# Reading a minibinder's interface with RsfS

The surface that the binder covered on the ribosomal silencing factor RsfS, from a Pseudomonadales bacterium, was largely hydrophobic. It ran from exposed strands and a neighboring loop to a helical stretch rich in leucines and aromatic residues. The binder, a 68-residue minibinder, lay across it mainly with its first two helices.

Target sequence: MNSTQLSQLAVHALEEMKGQDIVCLNVQELTQITDYMVIVTGTSTTHLRSLAEELTRQVKEAGQAILGDEGRDSAEWILVDLGGVVVHIMLARTRALYSLEDLWNFGSKPGEVPVPPAVKDED

Starting binder sequence: QKLSYPEKQDFIFTVDVYEKVKDQYSDEELIKQFEKIFKNGFQKEFLKELKKYIYNGNKDEVLEYIKQ

Predicted structure:
Amino acid sequence: MNSTQLSQLAVHALEEMKGQDIVCLNVQELTQITDYMVIVTGTSTTHLRSLAEELTRQVKEAGQAILGDEGRDSAEWILVDLGGVVVHIMLARTRALYSLEDLWNFGSKPGEVPVPPAVKDED
Amino acid sequence: QKLSYPEKQDFIFTVDVYEKVKDQYSDEELIKQFEKIFKNGFQKEFLKELKKYIYNGNKDEVLEYIKQ
Repeated sequence: MNSTQLSQLAVHALEEMKGQDIVCLNVQELTQITDYMVIVTGTSTTHLRSLAEELTRQVKEAGQAILGDEGRDSAEWILVDLGGVVVHIMLARTRALYSLEDLWNFGSKPGEVPVPPAVKDED
Repeated sequence: QKLSYPEKQDFIFTVDVYEKVKDQYSDEELIKQFEKIFKNGFQKEFLKELKKYIYNGNKDEVLEYIKQ
């Protein structure tokens, strides 16, 4: 399974578990860590764990190894490393603070300046 | 002082983004852009270490910071 297919499987699994605001970022030109970053918001620490569990279950059923699975104990930010895909499963407040999408935008559009999302600062 | 594993990955990604764009901006402009992106105490610690990397050019030293 190539990284694109793996990212689609990951997004599908997260959608089935009602993950919110799922984005899939192509980071191949920005970093060597992975090919895609998938970012999803969960509504509670229990929901984050459920997203991670179903994701890993479906990936294993597809015959892919899980290279890393970190952060389940606190479940405020869980990272699942699938090799060609790294999945970030986050509470909304954590996602707003760590600005992964702003970093991607800055790195992907040379000469453009990312505008910070104003909506999240007002909550 | 101890970063979680996801925080370490975020910092590595930040360094790689810097390496991608560094030739298009002055160091001062880059620092200003990263200051706008980083909003809390943990990200401000990343910015402090990122500045050391920008001025000193030693990626291995920054990676050792993450391993703590």

All structures and binding outcomes described here were predicted by computer, and none came from an assay. Each variant was made from the best design up to that point, called the baseline, and compared with it.

## Helix 1 and the aromatic residues of helix 2

The first variant changed T to I at position 14, in helix 1, where the threonine only grazed target L103. It was expected to be a much weaker binder. No reliable bound structure emerged. Isoleucine is larger and lacks the hydroxyl, so crowding was possible, but the faint original contact did not explain so large an effect.

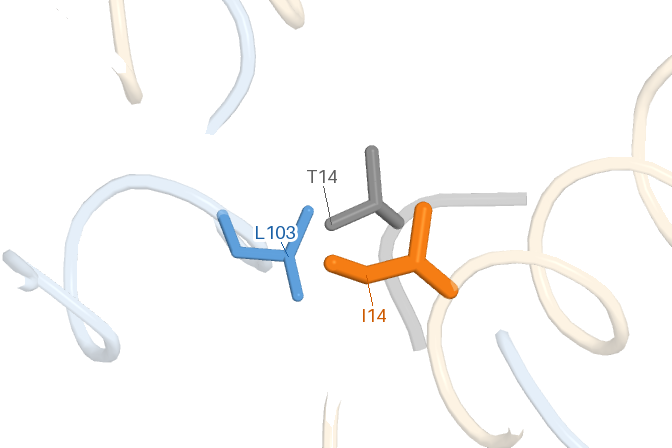
T to I at position 14 near target L103, with the old side chain gray, the new one orange and target residues blue, as in all close-ups. Throughout, dashed lines are the polar contacts of just the one model drawn; the discussion ignores those that don't recur across predictions.

Next came D to A at position 10, D to A at position 16 and F to D at position 34. Binder D10 had rested on target W77 and L100, D16 had hydrogen-bonded to target T31, and F34 had lain against target L103 and F106. The prediction was for a weaker binder, whose placement was uncertain. Removing a hydrogen-bond partner or putting a charge beside hydrophobic residues could each have been responsible.

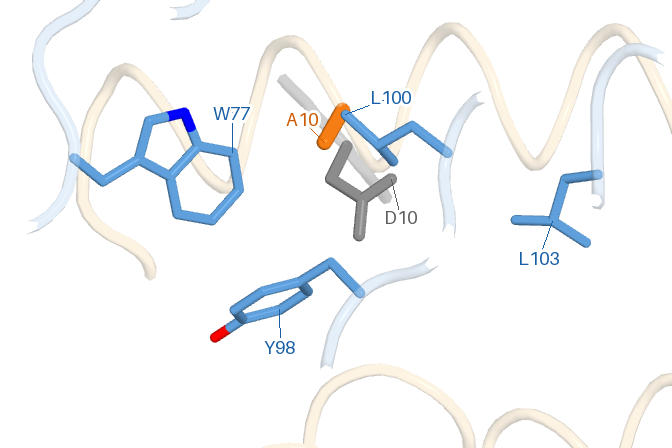
D to A at position 10, with target W77, Y98, L100 and L103.

Another variant combined F to L at position 13 with F to W at positions 34 and 38. Binder F13 had nestled among target V27, L30, T31, M37 and L103, while F34 touched L103 and F106, and F38 touched L103. This was expected to be a much weaker binder, and it could not be positioned with confidence. All the replacements were hydrophobic, which suggested that shape mattered too: leucine may have underfilled its site, or the tryptophans overfilled theirs.

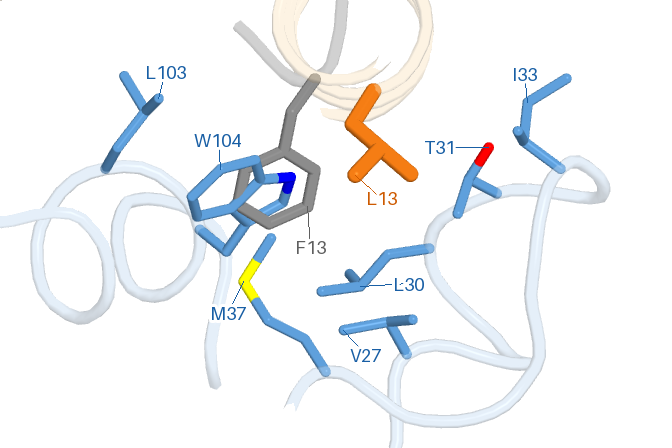
F to L at position 13 among target V27, L30, T31, M37 and L103.

At opposite ends of helix 1, P to W at position 6 was paired with K to H at position 20. The proline had touched target W77 and L79, and the lysine target L30. A weaker binder was predicted. Both new residues kept those partners, and H20 added a hydrogen bond to the backbone of target E29. However, binder E7 lost its contact with target W77 and its hydrogen bond to Y98. The bulky tryptophan may have displaced its neighbor, at a cost that gains elsewhere did not repay.

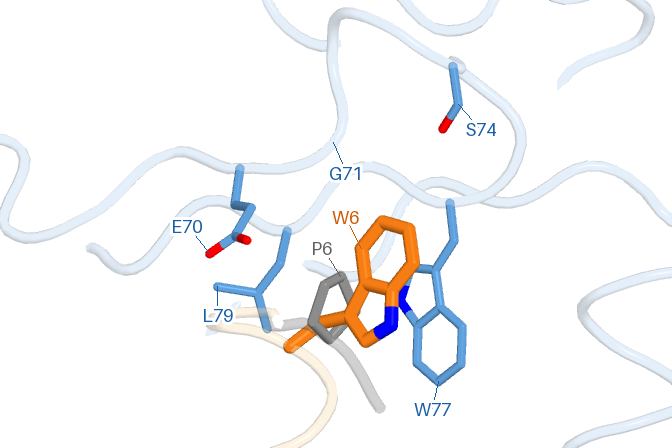
P to W at position 6, near target E70, W77 and L79.

## Around target Y98 and F106, and the T31 loop

D to R at position 10 came with Q to E at position 33. The aspartate had contacted target W77 and L100, and the glutamine, in helix 2, target F106. The variant was expected to be about as strong a binder as the baseline, which stayed in place. R10 kept the old contacts and reached target Y98, hydrogen-bonding to its backbone, while E33 remained on F106. Position 10 therefore seemed not to require a negative charge.

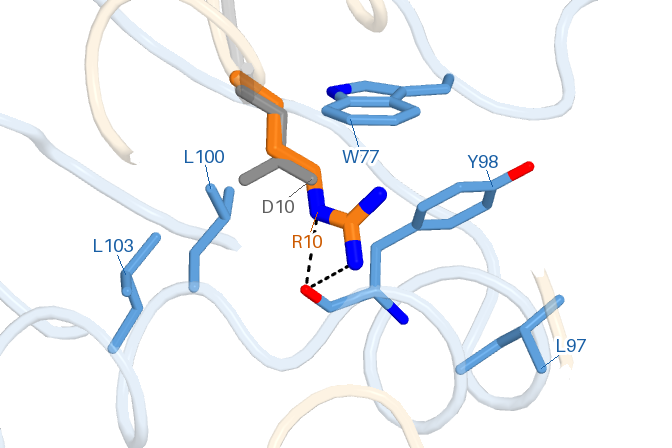
D to R at position 10, with target W77, Y98 and L100.

Q to F at position 33 was then combined with K to H at position 39. The glutamine had leaned on target F106, and the lysine, in the loop after helix 2, had brushed target S99. Predicted binding was essentially unchanged, so neither mutation was kept. F33 extended to target V113 and P116, and H39 met target L97 and hydrogen-bonded to the backbone of A96. Meanwhile binder F34 and I37 lost contact with target F106, so the new packing may simply have replaced the old.

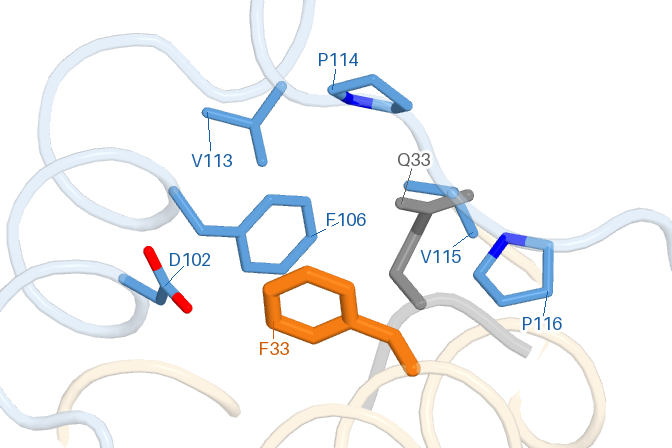
Q to F at position 33, near target F106, V113 and P116.

A single mutation, D to N at position 16, replaced the aspartate that packed against target T31 and hydrogen-bonded to it. The result was expected to be a much weaker binder, with no dependable binding arrangement. Asparagine is nearly the same size but is neutral, with a hydrogen-bond donor in place of one accepting oxygen. The carboxylate itself probably mattered, which also fit the earlier variant with alanine here.

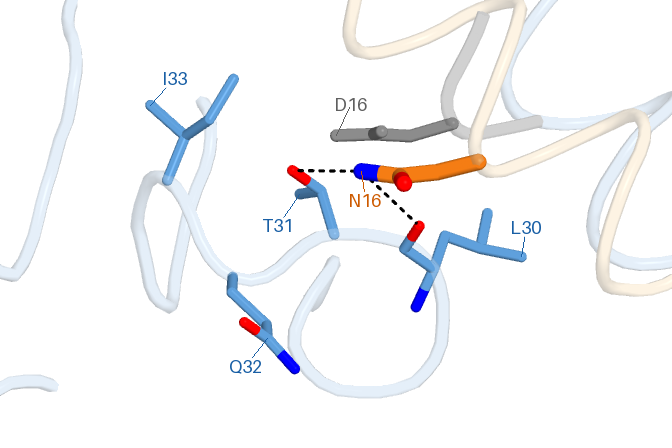
D to N at position 16, beside target L30, T31, Q32 and I33.

## The helix 2–3 junction and the rim of the interface

F to Q at position 38 was joined by Q to N at position 43. The phenylalanine had touched target L103, and the glutamine, in helix 3, target Y98. This variant was expected to be a stronger binder and became the baseline. Q38 now met Y98, while N43 had no lasting partner. The backbone of binder G41 gained a hydrogen bond to target Y98 as that of I37 lost one to S99, and binder V17 reached target L103. Removing the ring may have let the binder settle differently, although neither mutation was tested alone.

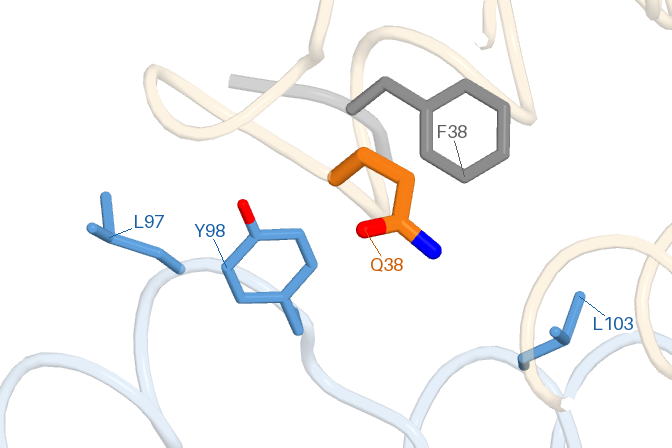
F to Q at position 38, near target L97, Y98 and L103.

At the end of helix 1, Q to N at position 24 shortened a side chain that lay against target P110. The expectation was a binder of similar strength, and the glutamine was retained. Asparagine still reached P110, so the length of the amide side chain apparently mattered little at this edge.

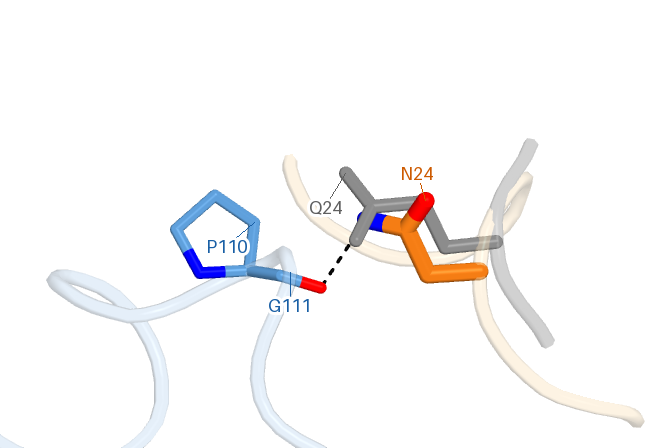
Q to N at position 24, beside target P110 and G111.

The following variant carried D to Y at position 10 and N to S at position 40. The aspartate had contacted target W77 and L100, whereas the asparagine only skimmed target L97. A stronger binder was predicted, and both mutations entered the baseline. Y10 spanned target W77, Y98, L100 and L103, and binder F13 gained L100, although the G41 hydrogen bond disappeared. S40 made no persistent contact. An aromatic ring plausibly suited this hydrophobic patch better than a carboxylate, but its contribution was not separated from the serine's.

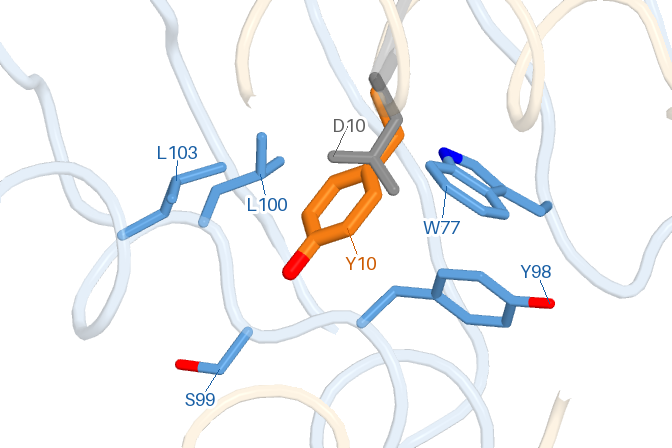
D to Y at position 10, among target W77, Y98, L100 and L103.

## Helix 1 against the target's strands

Q to H at position 9 was made together with Y to F at position 18. The glutamine had touched target L79, and the tyrosine had no regular target contact. The pair was expected to give a much weaker binder. H9 added target I33 and V86, and F18 stayed out of the interface. The binder shifted, with Y10 losing target Y98 and F13 losing L100 and L103. Those losses probably outweighed the new contacts, though either mutation could have caused the movement.

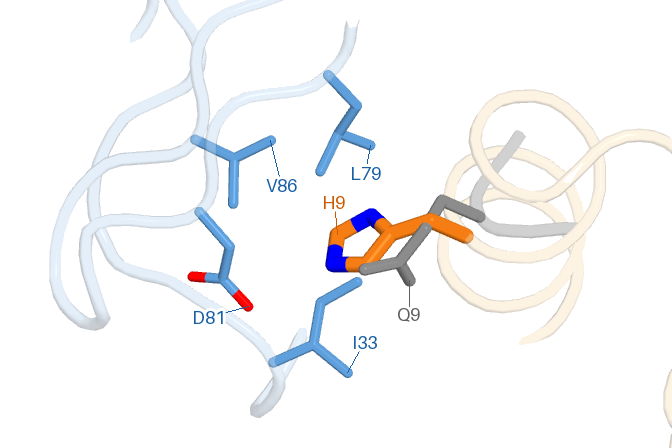
Q to H at position 9, near target I33, L79, D81 and V86.

Q to H at position 9 appeared again, now with Y to F at position 10. The glutamine had rested on target L79, and the tyrosine on target W77, Y98, L100 and L103. This variant was predicted to be a weaker binder. F10 kept the tyrosine's partners and H9 again reached I33 and V86, but binder I12 lost target I33 and F13 lost L100. Histidine may have disturbed the seating of helix 1 in both variants, although the missing hydroxyl could also have counted here.

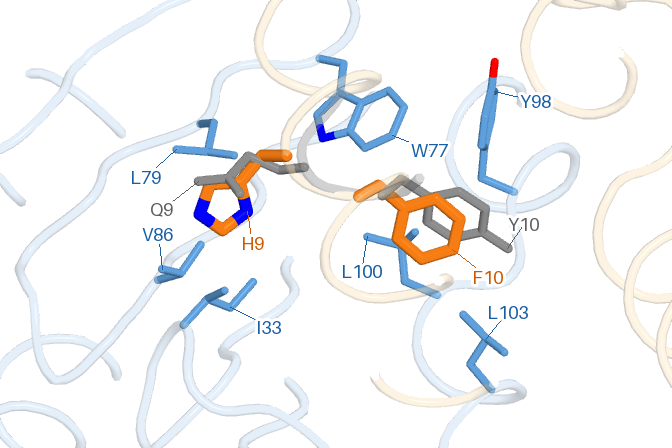
Y to F at position 10 and Q to H at position 9, with target I33, W77, L79, V86, Y98, L100 and L103.

I to Q at position 12 replaced a branched hydrophobic residue that lay against target I33. On its own, this mutation was expected to make a stronger binder, and it was carried forward. Q12 still touched I33, and binder F13 lost a contact with target W104, so the contacts did not explain the gain. Perhaps glutamine could pack with its methylene groups while offering its amide to water.

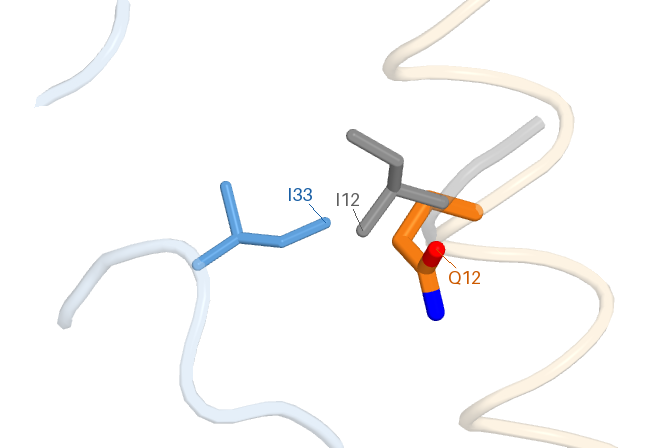
I to Q at position 12, beside target I33.

## The flanks and center of the hydrophobic patch

One variant combined Q to N at position 24, Q to L at position 38 and F to E at position 42. In this baseline neither glutamine held a consistent target contact, while binder F42 lay on target L97 and Y98. The combination was expected to be a stronger binder and became the new baseline. N24 touched target G111, L38 had no stable partner, and E42 kept only L97. The contacts offered no clear reason. Since N24 alone had made little difference in an earlier baseline, the other mutations may have mattered more.

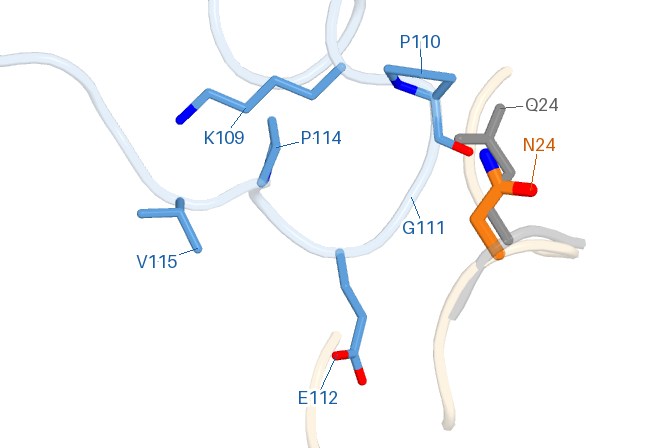
Q to N at position 24, near target K109, P110 and G111.

K to R at position 20 altered a lysine that only lightly touched target E29, L30 and G107. No real change in binding strength was predicted, and lysine stayed. R20 hydrogen-bonded to the backbone of target E29. An exposed hydrogen bond competes with water, which may explain why it brought no evident benefit.

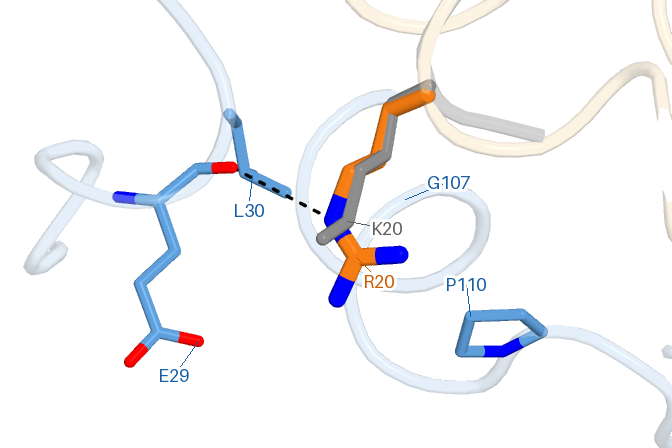
K to R at position 20, near target E29, L30 and G107.

F to E at position 13 was paired with I to D at position 37. Binder F13 had sat among target V27, L30, T31, M37, L100 and L103, and binder I37 against target D102, L103 and F106. A much weaker binder was expected, and no trustworthy complex was obtained. Both mutations put carboxylates at hydrophobic sites, where shedding water is costly, and D37 may also have been repelled by target D102.

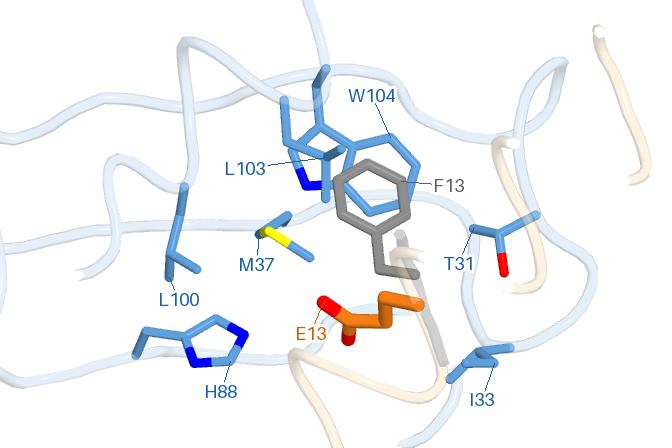
F to E at position 13, with target T31, M37, L100, L103 and W104.

## Helix 1 beside target W77 and Y98

Y to Q at position 10 came with F to Y at position 11. The tyrosine had covered target W77, Y98, L100 and L103, while the phenylalanine grazed Y98. This variant was expected to be a much weaker binder. Q10 no longer reached L103, Y11 remained marginal, and binder K39 lost a salt bridge to target D102. Losing the broad ring at position 10 was a plausible cause, though a cost from the added hydroxyl at position 11 could not be excluded.

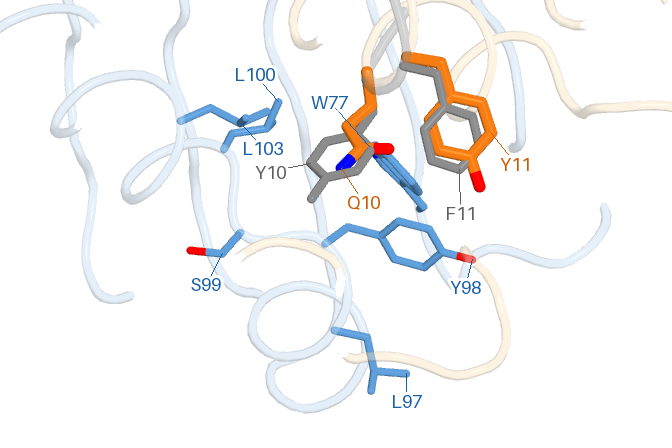
Y to Q at position 10 and F to Y at position 11, near target W77, Y98, L100 and L103.

E to L at position 7 was combined with F to W at position 34. The glutamate had packed against target W77 and Y98 and hydrogen-bonded to the latter, and the phenylalanine had touched target F106. The prediction was for a much weaker binder. L7 kept the packing without the hydrogen bond. W34 stayed on F106 and hydrogen-bonded to the backbone of target L103, but binder T14 and V17 lost L103, and F13 lost L100. Either the missing polar anchor or the larger ring may have unseated helix 1.

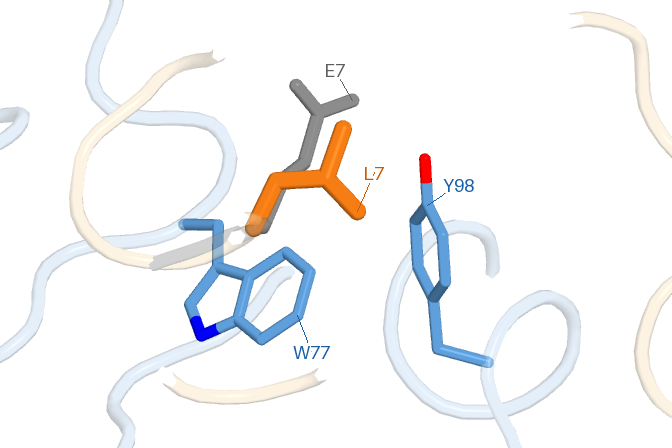
E to L at position 7, beside target W77 and Y98.

## The whole interface

The best design was the baseline carrying Y10, Q12, N24, L38, S40, E42 and N43. It was expected to be a much stronger binder than the starting design, and its interface was modelled with confidence.

Final binder sequence: QKLSYPEKQYFQFTVDVYEKVKDNYSDEELIKQFEKILKSGENKEFLKELKKYIYNGNKDEVLEYIKQ

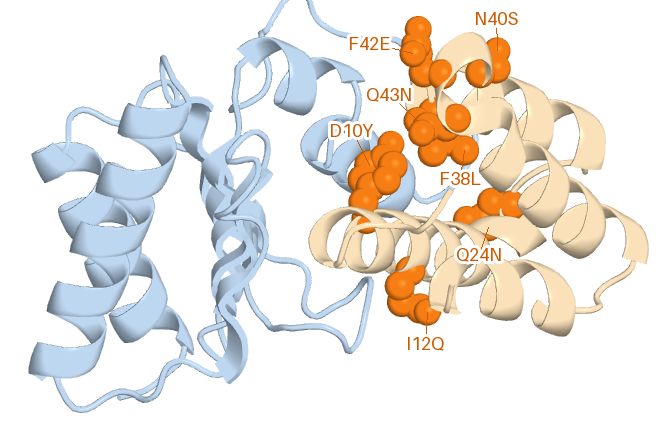
The final complex, with the target pale blue, the binder pale orange and side chains that differ from the start as orange spheres.

The predictions favored a well-fitted hydrophobic center. Binder F13 filled the site around target V27, L30, M37, L100 and L103, and Y10 covered target W77, Y98, L100 and L103. Binder V21, Y25, L30, F34 and I37 gathered around target F106, while Y5 and P6 rested on target L79. Polar anchors bordered this center: aspartate at position 16 for target T31, glutamate at position 7 for target Y98, and lysine at position 39 for target D102. Single mutations supported keeping D16 and T14 and choosing glutamine at position 12, whereas positions 20 and 24 tolerated conservative substitutions.

The predictions disfavored variants with acids at positions 13, 34 or 37, tryptophan at positions 6, 34 or 38, or histidine at position 9, although each was tested only alongside other mutations. Added contacts were not enough, and the modelled results favored keeping helix 1 seated on the hydrophobic patch with its hydrogen bonds to target T31 and Y98 intact.